# A nanobody against a histidine kinase/HSP90-like ATPase domain

A phenylalanine projects from one helix of this target, a histidine kinase/HSP90-like ATPase domain-containing protein from Bacillota. Other hydrophobic side chains lie beside it, and a neighbouring helix carries an acidic patch. All complexes here are modelled, so every binding outcome is a prediction rather than a measurement.

Target: MNRTYKLIVDNISENISLVRLNTSFIASRLDFNIEEIEDIKVSVSEAVNYQLNISEKTEIEFLITNNEIQIDVINENLHKKEMNGTSDKFAKMILETLMDKVVFGEKKIHLSKKLKD

Starting nanobody: QVQLQESGGGLVQPGGSLRLSCAASGRLSKIHLDSWFRQAPGKEREFVATATWDGKNTFYADSVQGRFTVSRDNAKNTVYLQMNSLKPEDTAVYYCAIIEYDPRMLRIDYWGQGTQVTVSS

Computed backbone of the complex, before any changes:
Amino acid sequence: MNRTYKLIVDNISENISLVRLNTSFIASRLDFNIEEIEDIKVSVSEAVNYQLNISEKTEIEFLITNNEIQIDVINENLHKKEMNGTSDKFAKMILETLMDKVVFGEKKIHLSKKLKD
Amino acid sequence: QVQLQESGGGLVQPGGSLRLSCAASGRLSKIHLDSWFRQAPGKEREFVATATWDGKNTFYADSVQGRFTVSRDNAKNTVYLQMNSLKPEDTAVYYCAIIEYDPRMLRIDYWGQGTQVTVSS
């Protein structure tokens, strides 16, 4: 049974704690352990921080399947972000270490994590 | 606070190898990057290599790709930079840096004092 959640907040640093809280609640729908939930929360926070101040709103879509959480951090202006060499690479490395799949698209950052068997 | 101490620098001939060590003391959060930078005389500090805490994701400057390897020994809380096929242009002071994120995603950068590497015939 698939469930979808959508969160739209002002794209300001003060709202990152709200994003983390909602992410924790949504991820807890699956049997992730505490460490995995924290990794998901950190990953969503980093993706929001990566595109902070590029647009007025942060839009996040969550998809929960039987064994996977998929998260899209959506920003129409993401392709316009001026790349900052090593800092941007470090962000990508952190995300790729914490999540099973990370895709930087033109208008979103896609993240997913599967339950382990 | 985390303190970093580099060692292993020295004089080496072109084509030679050196391994730098960076011992970290103090408590590190799980989520951090183990990084190396260098600064040649009269030049700005430049990125060399980085790895995630689990060693599975790495990134190297083009000038050292294929010659340098970053690694970590978690038991010793020590970061290494293996430098092979050294060239005179690798001459610089090498700095260990650890970049960590606390639970509120505040970025904290720790730096060592540096160790001199000189590649000369």

The phenylalanine is F90, and the acidic patch is E35, E38 and D39. A letter with a number always denotes a target residue, while a "position" belongs to the nanobody, numbered sequentially rather than by an antibody scheme. Each mutant is compared with its parent, the best design so far.

## CDR2 and the edge of the site

The first mutant changes T to N at position 52 and D to Y at position 54, both in CDR2. The threonine rests against M93 and T97, while the aspartate only grazes T97. Predicted binding is essentially unchanged, and the starting design remains the parent. The nanobody docks differently, with both new side chains hydrogen bonding to D39, perhaps trading one set of contacts for another.

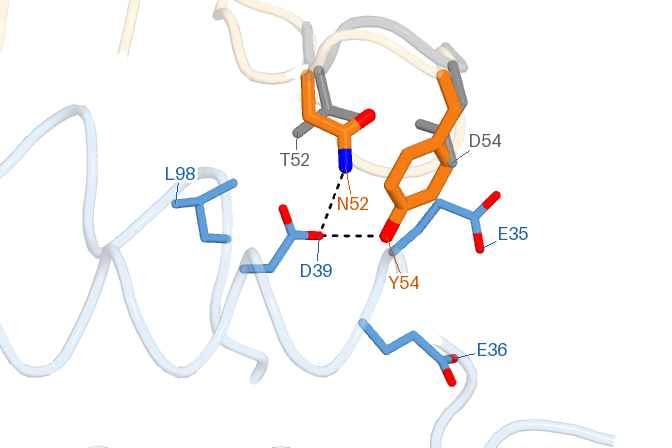
T to N at position 52 and D to Y at position 54, old binder overlaid on the new pose, with old side chains gray, new ones orange and target E35, E36, D39 and L98 blue. Only one of the repeated predictions is pictured each time, with dashes for its possible hydrogen bonds; a bond that most other predictions lack is treated as absent in the text.

Next come D to G at position 54 and M to T at position 105, where the CDR3 methionine lies across V42, S45 and E46. This is a poorer predicted binder. The pose changes and neither replacement holds a contact, possibly because threonine lacks methionine's reach.

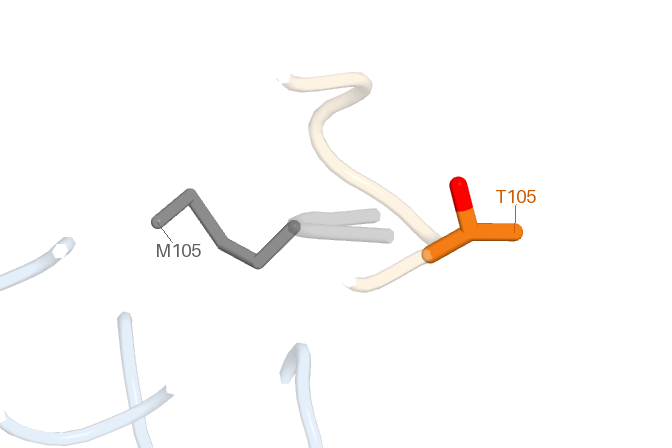
M to T at position 105, old binder overlaid on the new pose, with no target residue near enough to draw.

## The acidic patch and the surface around F90

In CDR1, the lysine at position 30 forms salt bridges with E35 and D39; in CDR3, the isoleucine at position 99 touches F90. Changing K to Q and I to L, respectively, gives a far poorer predicted binder. No reliable pose emerges. Glutamine cannot form salt bridges, a plausible cost, though leucine's different branching may also matter.

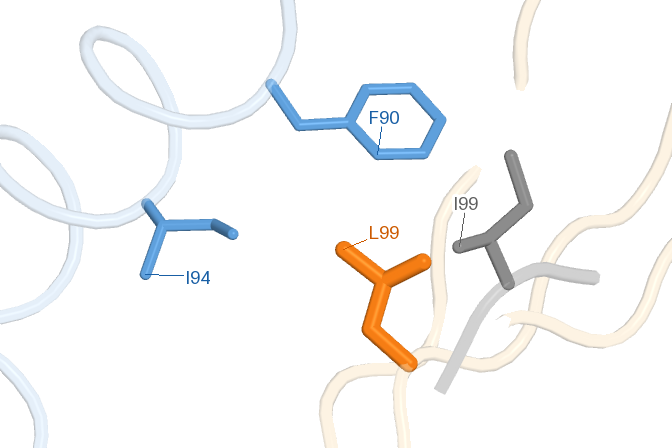
I to L at position 99, with F90 and I94.

Another mutant combines T to N at position 50, which contacts F90 and M93, with Y to W at position 101, which contacts I94. It is a poorer predicted binder, and its placement is uncertain. Asparagine may be too polar for this surface, or tryptophan too large.

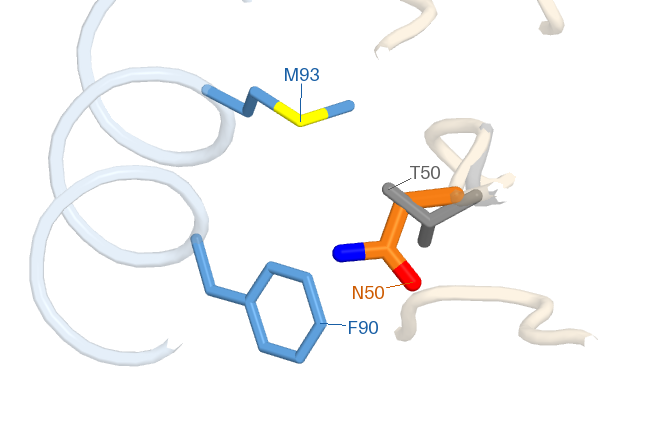
T to N at position 50, overlaid on the parent's pose, with F90 and M93.

T to S at position 50 is then paired with N to D at position 57, whose amide hydrogen bonds to T97. The result is a much poorer predicted binder, with no trustworthy pose. Serine lacks a methyl group to offer F90 and M93, and aspartate might be repelled by nearby E96.

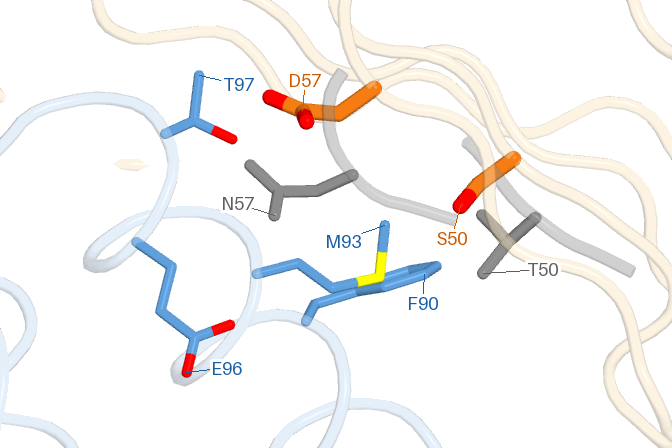
T to S at position 50 and N to D at position 57, with F90, M93, E96 and T97.

T to R at position 50 accompanies P to R at position 103, where the backbone hydrogen bonds to R20. This too is a far poorer predicted binder, and the model cannot place it reliably. One arginine would plausibly crowd F90 and M93, while the other would bring like charge toward R20.

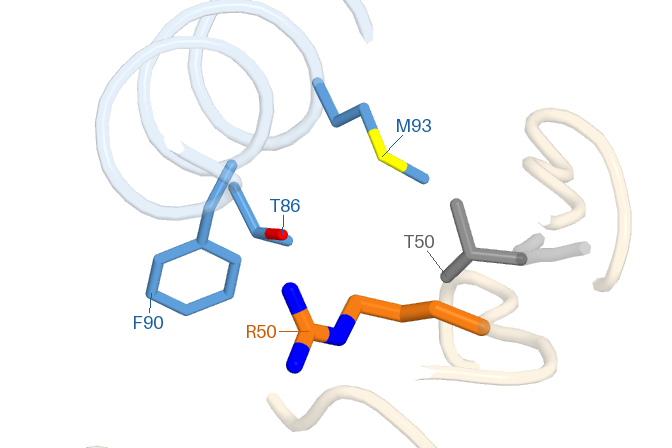
T to R at position 50, with T86, F90 and M93.

## Packing along M93, I94 and T97

The leucine at position 33 sits against F90 and I94, and the phenylalanine at position 59 against K89 and M93. With L to I at the first and F to V at the second, the nanobody is a poorer predicted binder. Its pose is unresolved. Both sites stay hydrophobic, suggesting that shape or size matters too.

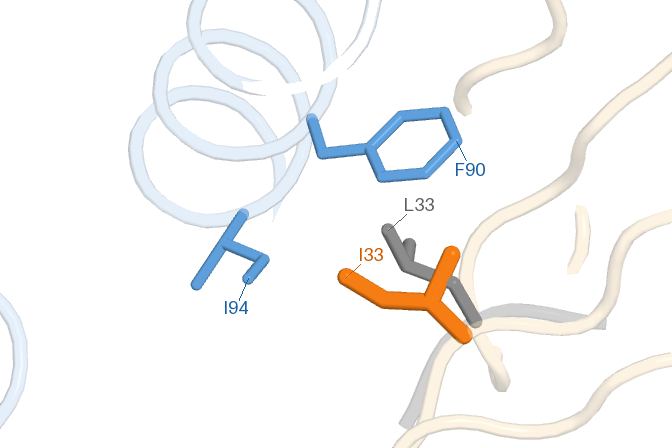
L to I at position 33, overlaid on the parent's pose, with F90 and I94.

T to V at position 52 and N to H at position 57 alter two neighbours of T97. They make a much poorer predicted binder, with no dependable pose. Histidine may not reproduce asparagine's hydrogen bond, but valine could share the blame.

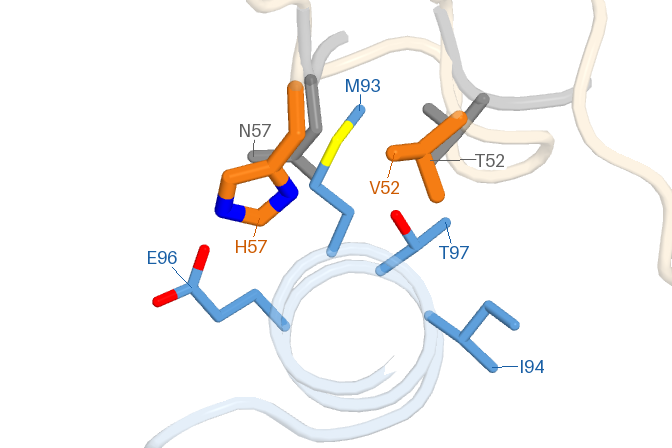
T to V at position 52 and N to H at position 57, overlaid on the parent's pose, with M93, I94, E96 and T97.

T to I at position 52, beside M93 and T97, comes with D to Y at the peripheral position 54. The mutant is a poorer predicted binder. Isoleucine meets T97 and L98, and tyrosine brushes E35 and E38, but the pose shifts and position 30 loses its salt bridges, despite a new one from position 44 to K89. The same tyrosine is tolerated alongside asparagine, which points to isoleucine as the less suitable partner.

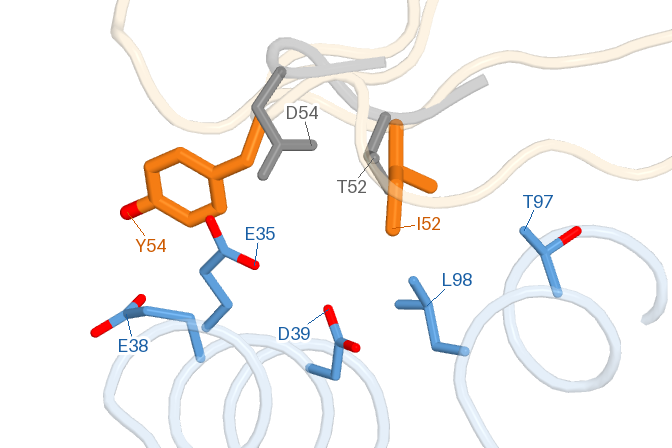
T to I at position 52 and D to Y at position 54, old binder overlaid on the new pose, with E35, E38, D39, T97 and L98.

## Across both helices

K to R at position 30, which pairs with E35 and D39, joins Y to V at position 101, which touches I94. This is a far better predicted binder and becomes the parent. Arginine keeps those salt bridges, adds E38 and lies against E35, while valine still reaches I94. The broad guanidinium group probably suits clustered carboxylates, although the smaller residue at position 101 may also contribute.

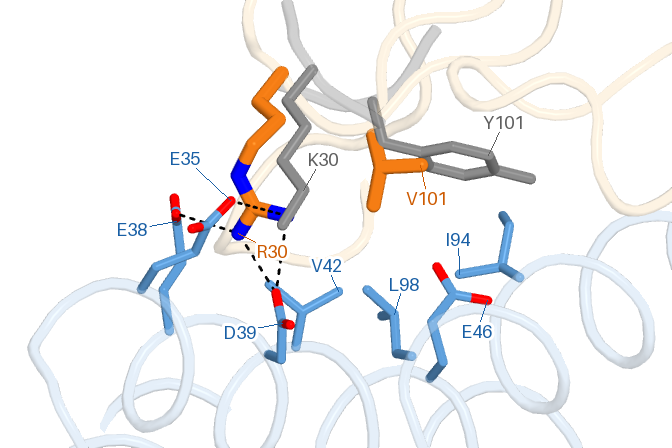
K to R at position 30 and Y to V at position 101, with surroundings including E35, E38, D39 and I94.

The next mutations are T to A at position 52, against M93 and T97, and I to V at position 99, against F90. Together they give a better predicted binder, and both are carried forward. Alanine retains T97 and valine retains F90. Position 53 gains I94, position 54 settles against T97, and position 57 hydrogen bonds to the M93 backbone. Smaller side chains may let CDR2 sit closer.

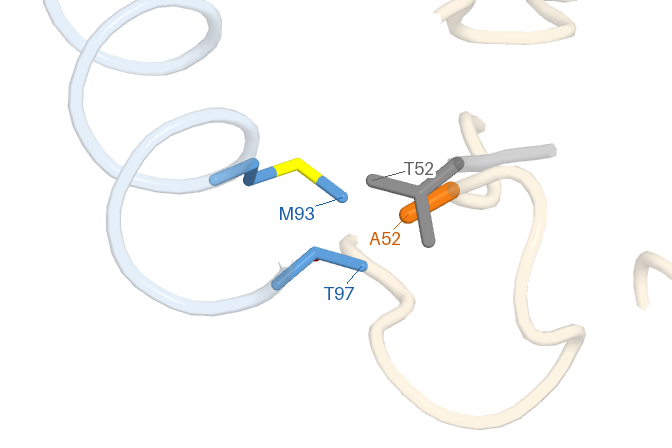
T to A at position 52, with M93 and T97.

I to W at position 31, which contacts V42 and L98, is combined with P to L at position 103, the backbone partner of R20. A poorer predicted binder results. Tryptophan keeps isoleucine's contacts, reaches E38 and hydrogen bonds to D39, but leucine only skims R20 and V42, and position 107 leaves A91. The added bulk may unsettle CDR3 despite the extra contacts.

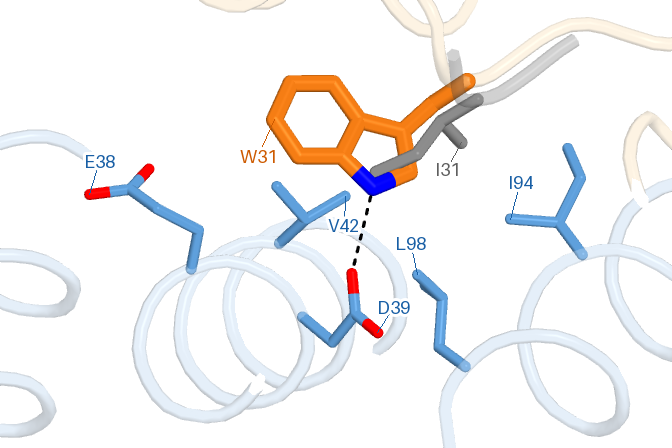
I to W at position 31, with E38, D39, V42, I94 and L98.

In this parent, the tryptophan at position 53 covers I94, T97 and L98, and the methionine at position 105 touches I16 and S45. Mutating W to K and M to L, respectively, yields a far poorer predicted binder. Leucine finds R20, V42 and S45, but lysine makes no lasting contact, and positions 47 and 50 lose F90. Removing the indole from a largely hydrophobic surface is the likelier cause.

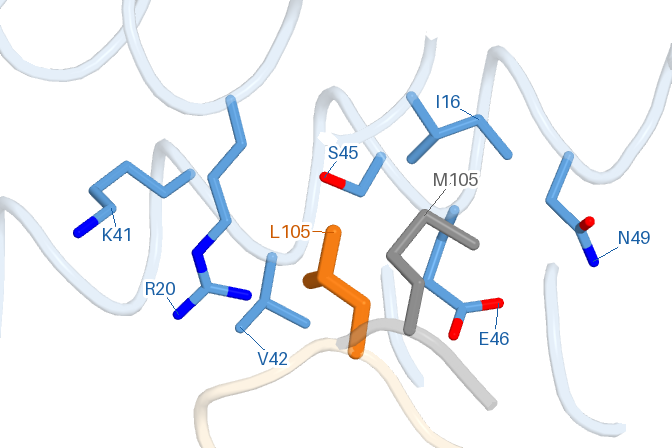
M to L at position 105, with surroundings including I16, R20, V42 and S45.

R to K at position 30, at the acidic patch, is paired with A to L at position 52, against T97. This is a much poorer predicted binder, without a credible pose. Lysine supports a pose in the starting design, so crowding by leucine is a reasonable suspect, possibly compounded by losing arginine.

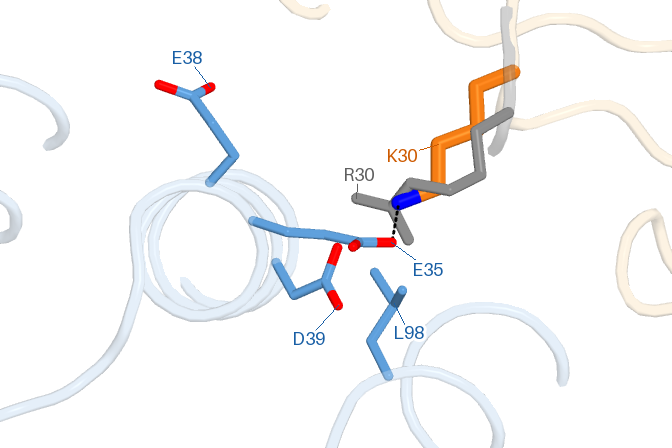
R to K at position 30, with E35, E38, D39 and L98.

## The rim and the core

A to S at position 51, which grazes M93, accompanies R to G at position 107. That arginine forms a salt bridge with E46, hydrogen bonds to the S87 backbone and touches A91. The mutant is an equally good predicted binder, and the parent stays. Serine still grazes M93, glycine holds no contact, and position 101 picks up E46. The contacts do not explain why losing arginine costs so little.

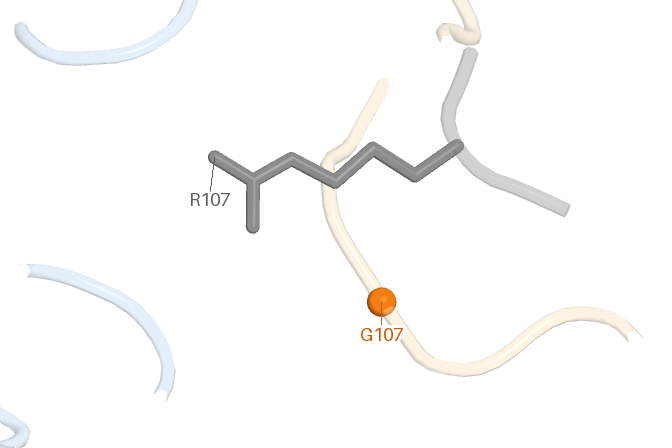
R to G at position 107, old binder overlaid on the new pose, with no target residue near enough to draw.

R to Q at position 30 removes the charge facing E35 and D39, while L to W at position 33 enlarges a side chain nestled against F90, M93 and I94. The pair makes a far poorer predicted binder with no reliable pose. Lost salt bridges, crowding or both could be responsible.

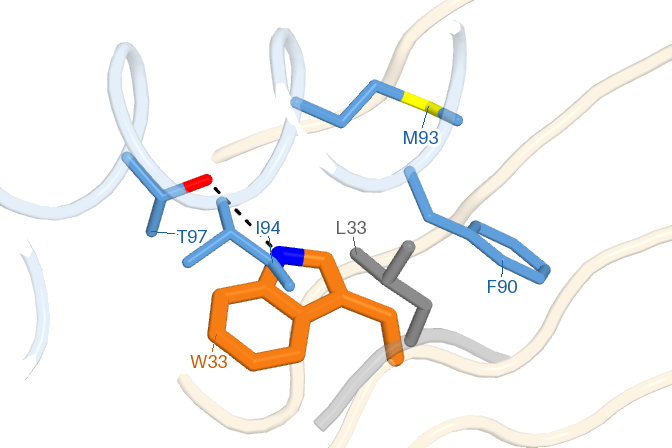
L to W at position 33, with F90, M93, I94 and T97.

A to S at position 51 returns with F to H at position 59, whose ring lies on K89 and M93. Predicted binding is about level, so neither mutation is kept. Serine again brushes M93, and histidine retains M93 but loses K89. A flat ring may suffice here, where valine appears in a poorer mutant.

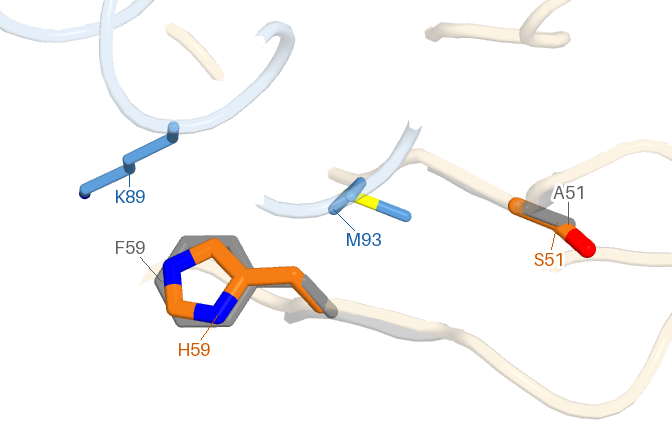
F to H at position 59 and A to S at position 51, with K89 and M93.

T to Y at position 58, only marginally in touch with M93, comes with P to S at position 103, the backbone partner of R20. The mutant is a better predicted binder and becomes the parent. Neither new residue contacts the target steadily. Position 47 moves from F90 to K89 and M93, and positions 50 and 53 lose F90 and I94, respectively. These contacts offer no clear explanation, though an effect on loop shape is possible.

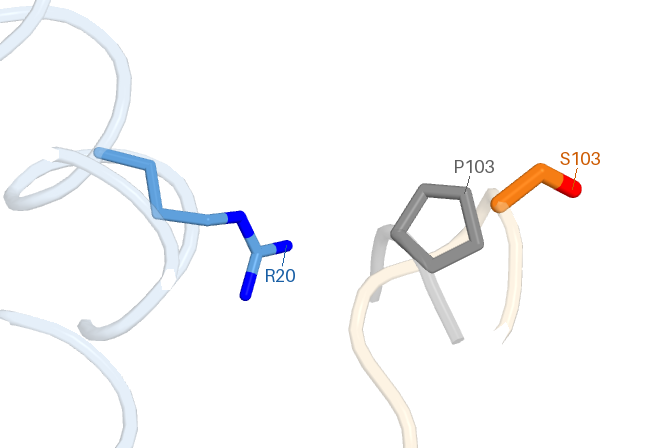
P to S at position 103, with R20.

## The whole interface

This last parent is the best design overall, a far better predicted binder than the start, with a confidently modelled interface. It carries R at position 30, A at 52, Y at 58, V at 99 and 101, and S at 103.

Final nanobody: QVQLQESGGGLVQPGGSLRLSCAASGRLSRIHLDSWFRQAPGKEREFVATAAWDGKNYFYADSVQGRFTVSRDNAKNTVYLQMNSLKPEDTAVYYCAIVEVDSRMLRIDYWGQGTQVTVSS

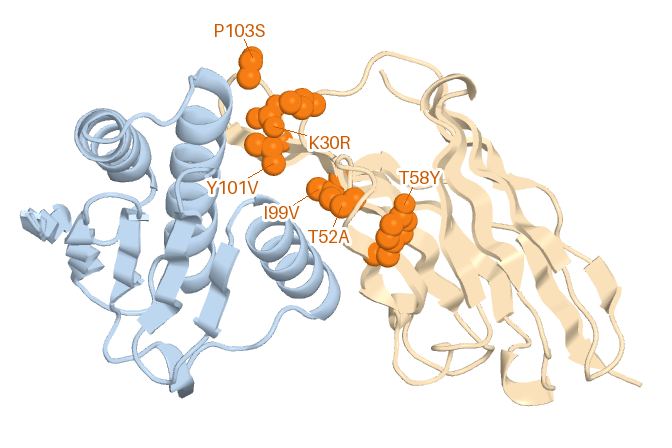
The final complex, with the target pale blue, the binder pale orange and side chains that differ from the start as orange spheres.

The predictions favor a positive charge at position 30, preferably arginine, facing E35, E38 and D39. They also favor close hydrophobic cover of both helices: leucine at position 33 on F90, M93 and I94, isoleucine at 31 on V42 and L98, and tryptophan at 53 on T97 and L98. Framework aromatics at positions 37, 47 and 111 extend that cover around F90 and M93. Compact side chains appear to suit positions 52, 99 and 101, and a ring suits 59. Threonine at position 50, asparagine at 57 and methionine at 105 are worth retaining, whereas the salt bridge from position 107 seems dispensable.

The predictions disfavor a neutral position 30, extra bulk at 31 or 33, larger aliphatic residues at 52, and charge at 50 or 53. Because the mutations come in pairs, each single-position preference remains an inference.